Scientist: The starting design is a nanobody against a TonB C-terminal domain-containing protein from Bacteroidota.

The target sequence, possibly just one domain, is MKKLLLICLILASAGSSFAQKKKRILIESADQVITEAVKELDEEVQGPEGKIYIFMQEYSITGKFTFDITIHEKGYVATVFVVENDGGSIQSQNRLKDFIKDYRFWFKTPKGKDYKFQYVFNFN

The nanobody starts as DVQLVESGGGLVHPGGSLRLSCAASGRTDDINAMGWFRQAPGKDREFVAAIILYTGRTYYADSVQGRFTISRDNDKNSVYLQMNSLKPEDTAVYYCAADERYNLIRDPDDADYWGRGTQVTVSS

Numbering runs sequentially along each chain. How does it sit?

Colleague: Its CDR1 lies against target Arg24 and Arg104, CDR2 gathers around target Asp102, and CDR3 forms salt bridges with target Glu40, Glu44, Lys51 and Glu58. Every structure and every gain, loss or tie here is a computed estimate, not a measurement.

Scientist: What about Y59F+R106E? Binder Tyr59 in CDR2 hydrogen-bonds to target Asp102, while Arg106 in CDR3 pairs with target Glu58 and hydrogen-bonds to target Tyr59.

Colleague: The modelled interface deteriorates, and no reliable pose emerges. Losing a hydroxyl or facing Glu58 with another acid could each be responsible.

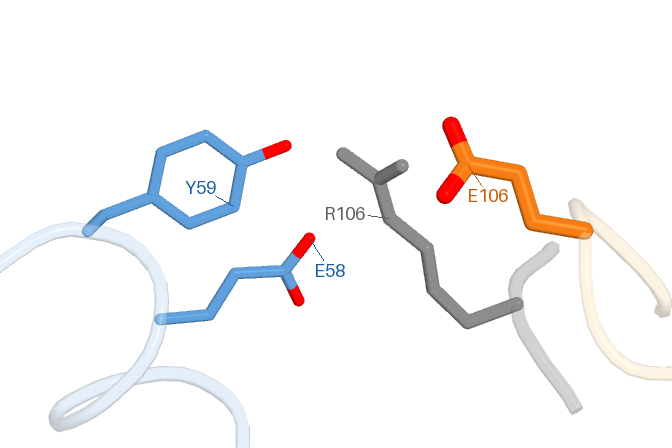
R106E beside target Glu58 and Tyr59, with the old side chain gray, the new one orange and target residues blue. Only one of the repeated predictions is pictured each time, with dashes for its possible hydrogen bonds; only those that persist from model to model count as bonds in the text.

Scientist: And I31T+Y102N? Binder Ile31 in CDR1 grazes target Tyr76 and Arg104, and Tyr102 in CDR3 has no steady partner.

Colleague: This mutant underperforms in silico, with an uncertain placement. Such sparse original contacts don't explain why.

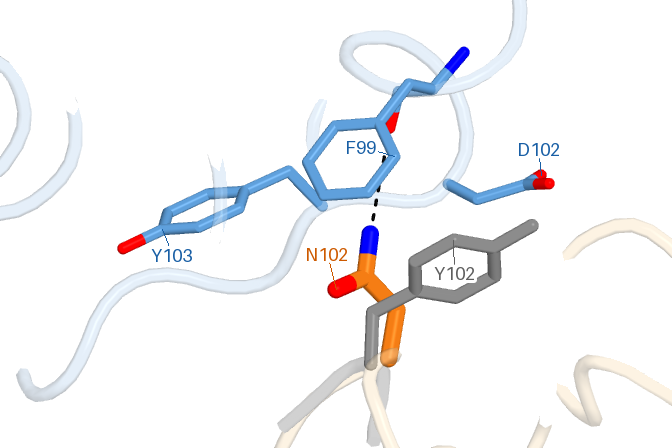
Y102N with target Phe99, Asp102 and Tyr103.

Scientist: In D29S+Y54I, binder Asp29 has a backbone hydrogen bond to target Arg104, and Tyr54 in CDR2 rests on target Tyr76.

Colleague: It is predicted to bind far worse and finds no dependable pose. Serine keeps the backbone, so I suspect the lost aromatic ring, though the pair can't be separated.

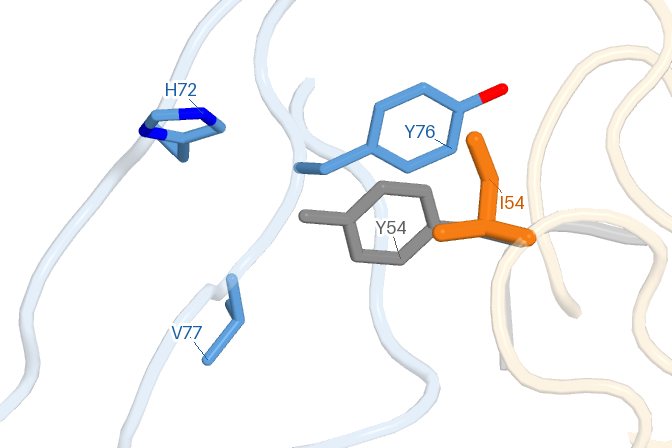
Y54I, laid onto the earlier pose, with target His72, Tyr76 and Val77.

Scientist: What of R101Y+D110T in CDR3? Binder Arg101 bridges target Glu40 and Glu44, hydrogen-bonds to Tyr103 and lies against Trp106. Binder Asp110 pairs with target Lys51.

Colleague: It is far inferior by the score, with no settled pose. Neither new residue is charged, so the lost salt bridges are a plausible cause.

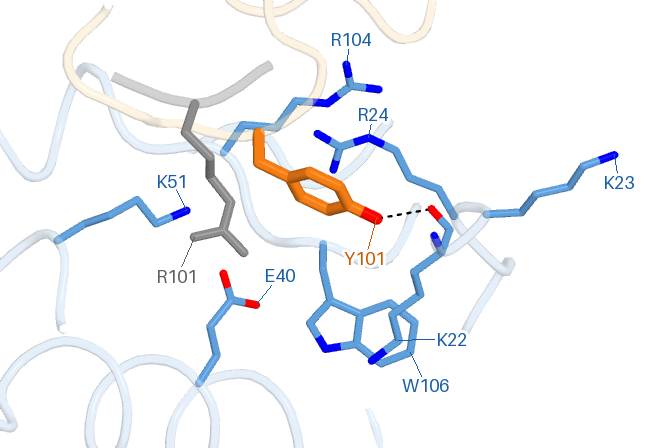
R101Y amid target Arg24, Glu40, Lys51 and Trp106.

Scientist: I52V shortens a CDR2 side chain that leans on target Asp102.

Colleague: The modelled interface improves, making this the baseline. Valine keeps that contact, and binder Asp30 loses its salt bridge to target Arg24, so the contacts leave the gain unexplained.

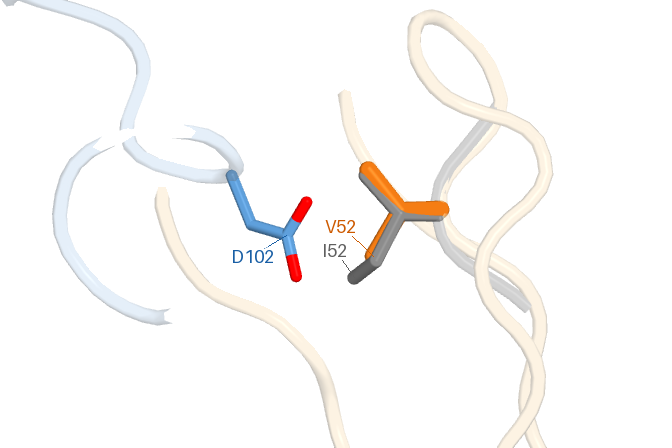
I52V next to target Asp102.

Scientist: Binder Tyr102 now hydrogen-bonds to target Glu44 and nestles against it and Lys51. What does Y102E do?

Colleague: The mutant underperforms badly in silico and can't be placed with confidence. Glutamate removes the ring and probably repels Glu44.

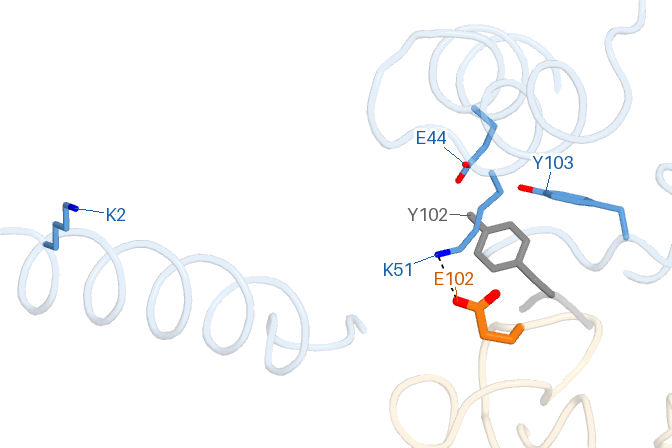
Y102E with target Glu44, Lys51 and Tyr103.

Scientist: How about D30I+I31V+D99T+Y102N? Binder Asp30 bonds through its backbone to target Arg24 and Arg104 and pairs with Lys108. Binder Ile31 still makes only glancing contact, Asp99 has no steady partner, and Tyr102 holds target Glu44 and Lys51.

Colleague: Predicted binding is much worse, and the pose is unresolved. Losing Asp30's charge or Tyr102's ring could matter, but four replacements obscure the cause.

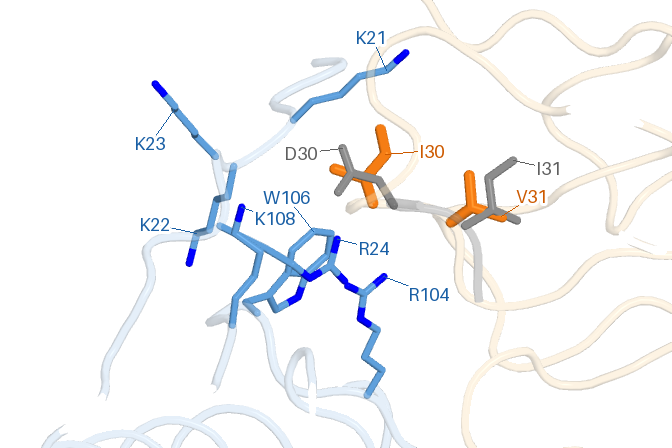
D30I and I31V near target Arg24, Arg104 and Lys108.

Scientist: N103G+D107T changes CDR3, where Asn103 brushes target Asp102 and Asp107 makes no lasting contact.

Colleague: This is superior by the score and becomes the baseline. Neither position gains a contact, but binder Arg101 adds a backbone-to-backbone hydrogen bond with target Arg104, and binder Leu104 meets target Phe99. Glycine may let the loop settle closer, although neither replacement is isolated.

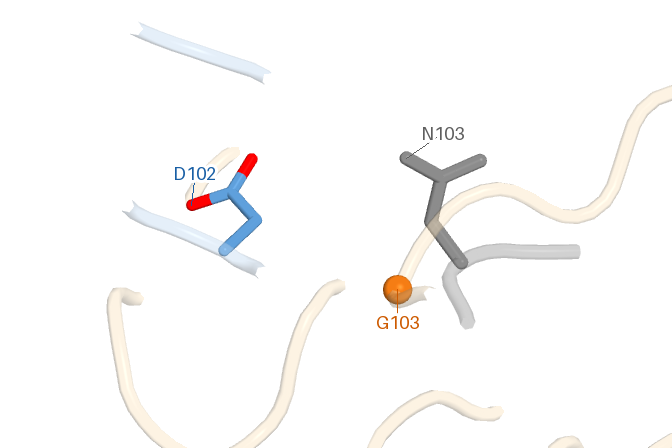
N103G beside target Asp102.

Scientist: And N32L+D109S? Binder Asn32 in CDR1 hydrogen-bonds to the backbone of target Asp102 and lies against Arg104. Binder Asp109 only skims target Lys51.

Colleague: The modelled interface deteriorates sharply, leaving no trustworthy pose. Leucine's side chain can't hydrogen-bond, which seems the likelier culprit.

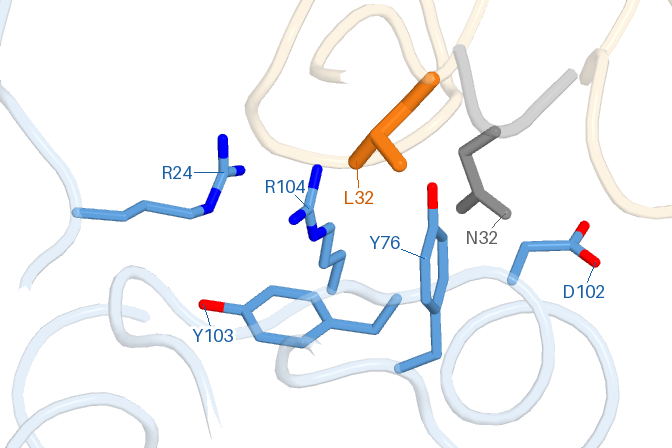
N32L with target Asp102, Tyr103 and Arg104.

Scientist: What does Y54S do by itself, where the binder's ring meets target Tyr76?

Colleague: It is predicted to bind much worse. Serine still touches Tyr76, but presumably offers too little surface to stand in for a ring.

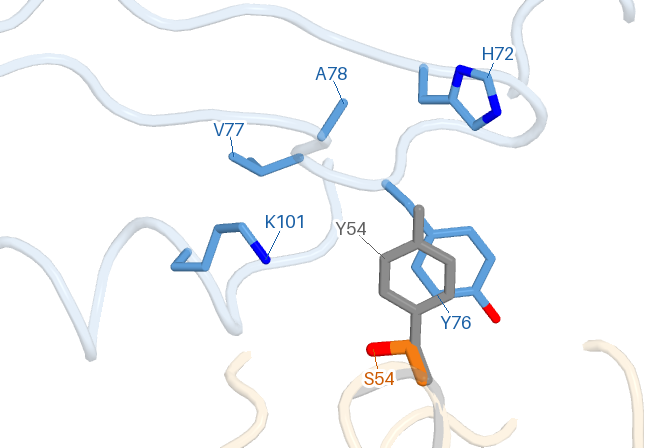
Y54S with target His72, Tyr76 and Val77.

Scientist: How does Y102E fare on this baseline, where binder Tyr102 touches target Tyr103 as well as Glu44 and Lys51?

Colleague: It is again far inferior by the score, with no credible placement. An acid beside Glu44 looks unwelcome in either background.

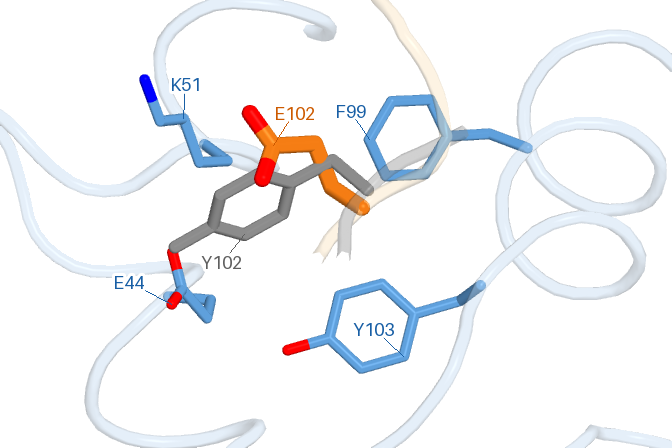
Y102E with target Glu44, Lys51, Phe99 and Tyr103.

Scientist: Consider R101I. Binder Arg101 engages target Glu40, Glu44, Tyr103 and Trp106, plus the Arg104 backbone.

Colleague: The mutant underperforms heavily in silico and has no firm pose. This isolates the position, and suggests that a greasy side chain can't replace arginine's reach and charge.

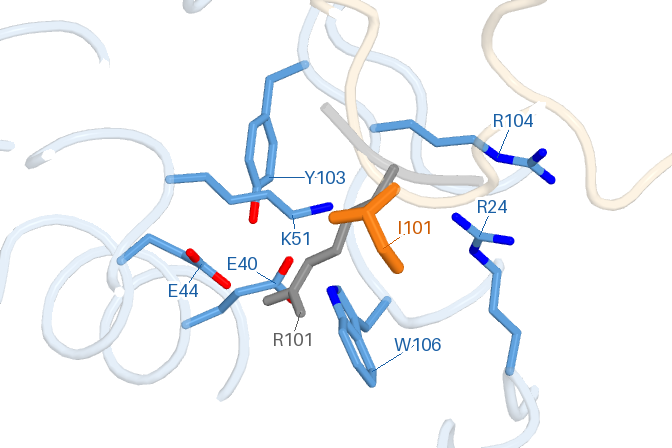
R101I among target Glu40, Glu44, Tyr103 and Trp106.

Scientist: What about N32Q+Y54E+Y59E+Y113F? Binder Asn32 and Tyr59 hydrogen-bond to target Asp102, Tyr54 meets target Tyr76, and Tyr113 in CDR3 grazes target Lys21.

Colleague: The modelled interface deteriorates severely, and the pose is doubtful. Losing the Tyr54 ring and adding acid near Asp102 are both suspects.

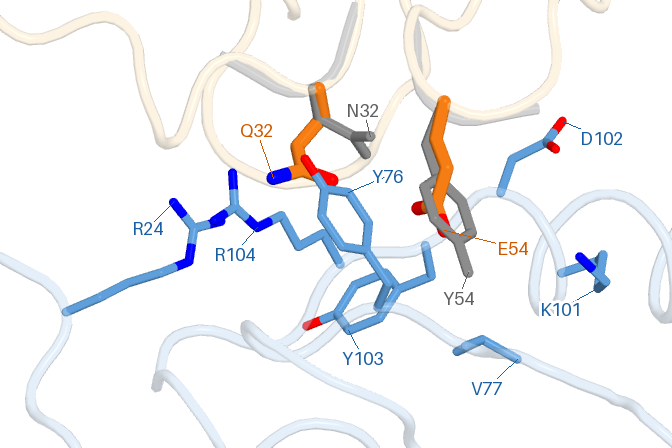
Y54E and N32Q, laid onto the earlier pose, with target Tyr76, Asp102 and Arg104.

Scientist: Y102T puts a small hydroxyl side chain where the binder's tyrosine meets target Glu44, Lys51 and Tyr103.

Colleague: It is predicted to bind worse, though less drastically than with glutamate. Threonine touches target Lys51, Phe99 and Tyr103 but loses Glu44, probably because it is too short.

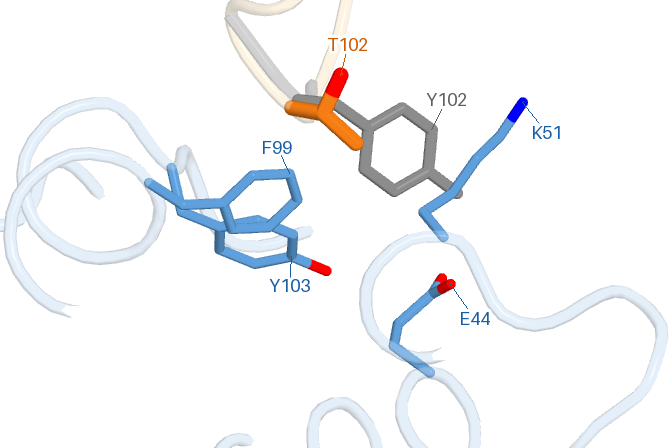
Y102T with target Glu44, Lys51, Phe99 and Tyr103.

Scientist: And Y59W+E100R+L104Y+D110L? Binder Tyr59 bonds to target Asp102. In CDR3, Glu100 lies on target Trp106 and bonds through its backbone to Arg24, Leu104 touches target Phe55 and Phe99, and Asp110 pairs with target Lys51.

Colleague: It outperforms the baseline in silico and takes its place. Binder Tyr104 keeps both phenylalanine contacts, reaches target Tyr59 and hydrogen-bonds to Glu58. Binder Arg100 touches target Lys21, bonds to the Lys22 backbone and keeps its bond to Arg24, despite their like charges. Binder Arg27 also engages target Lys21 and Lys23. Meanwhile, binder Leu110 trades the salt bridge for packing against Lys51, and Trp59 gives up Asp102, only brushing target Tyr59. The added contacts may outweigh those losses, but no single replacement can take the credit.

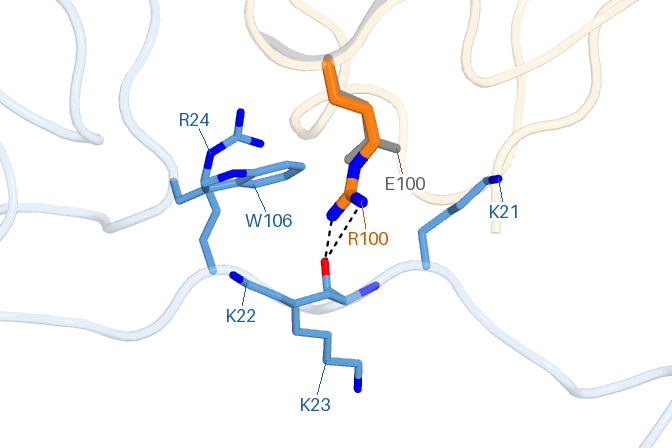
E100R with target Lys21, Lys22, Arg24 and Trp106.

Scientist: What happens with R101Y+Y104I? Binder Arg101 still bridges target Glu40 and Glu44, and Tyr104 has those aromatic contacts and the Glu58 bond.

Colleague: It is far inferior by the score. Binder Tyr101 rests on target Lys51, Phe105 and Trp106 with no salt bridges, Ile104 lacks a steady partner, and Tyr102 loses target Glu44. New contacts elsewhere, including binder Asp112 with target Lys21, apparently don't compensate.

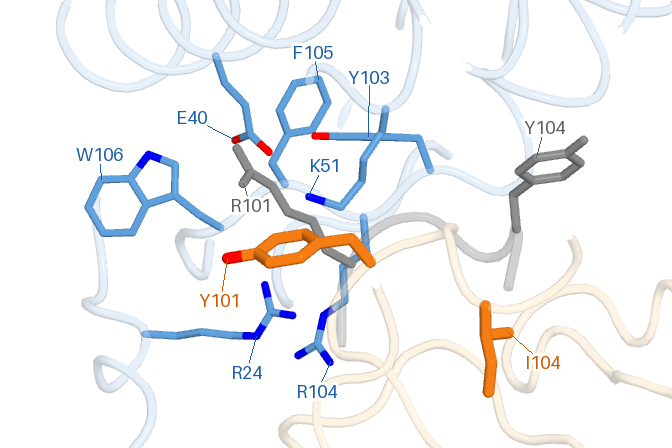
R101Y and Y104I with target Glu40, Lys51, Phe105 and Trp106.

Scientist: And D30E+Y54I+R101L+L110Q? Binder Asp30 pairs with target Arg24, Tyr54 meets target Tyr76, Arg101 holds the two glutamates, and Leu110 touches target Lys51.

Colleague: Predicted binding is far worse, with no convincing pose. Positions 54 and 101 each suffer when changed alone, so they are the likeliest causes.

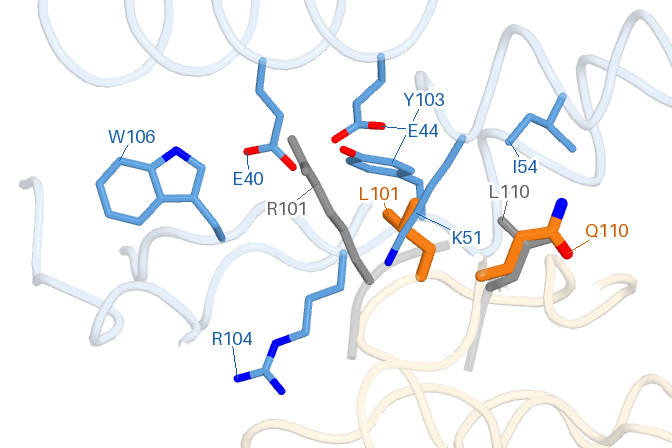
R101L and L110Q with target Glu40, Glu44, Lys51 and Trp106.

Scientist: Which design comes out best overall?

Colleague: The one carrying I52V+Y59W+E100R+N103G+L104Y+D107T+D110L. It is far superior to the start by the score, and its interface is confidently predicted.

Its sequence is DVQLVESGGGLVHPGGSLRLSCAASGRTDDINAMGWFRQAPGKDREFVAAIVLYTGRTWYADSVQGRFTISRDNDKNSVYLQMNSLKPEDTAVYYCAADRRYGYIRTPDLADYWGRGTQVTVSS

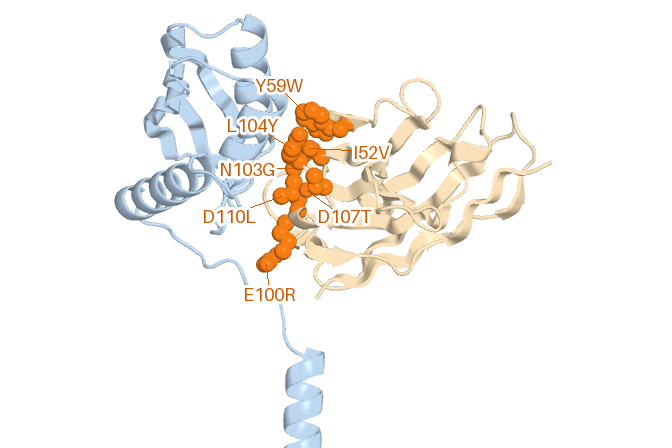
The final complex, with the target pale blue, the binder pale orange and side chains that differ from the start as orange spheres.

Scientist: So what does this target want from a binder?

Colleague: The predictions favor arginine at binder position 101, facing target Glu40 and Glu44, and tyrosine at 54 and 102, against target Tyr76 and Glu44 respectively. Single replacements support all three.

With less direct evidence, they favor tyrosine at 104 on the target's Phe55, Tyr59 and Phe99 patch, Arg106 opposite target Glu58, and Asp30 near target Arg24. Binder Asn32, Thr55 and Arg57 supply polar partners for target Asp102, with the compact Val52 alongside. Glycine at 103, arginine at 100 and leucine at 110 appear only in combinations, so their separate value is uncertain.

The changes to avoid, by these predictions, are shrinking the rings at 54 and 102, removing the charge at 101, and placing acids opposite the target's acids.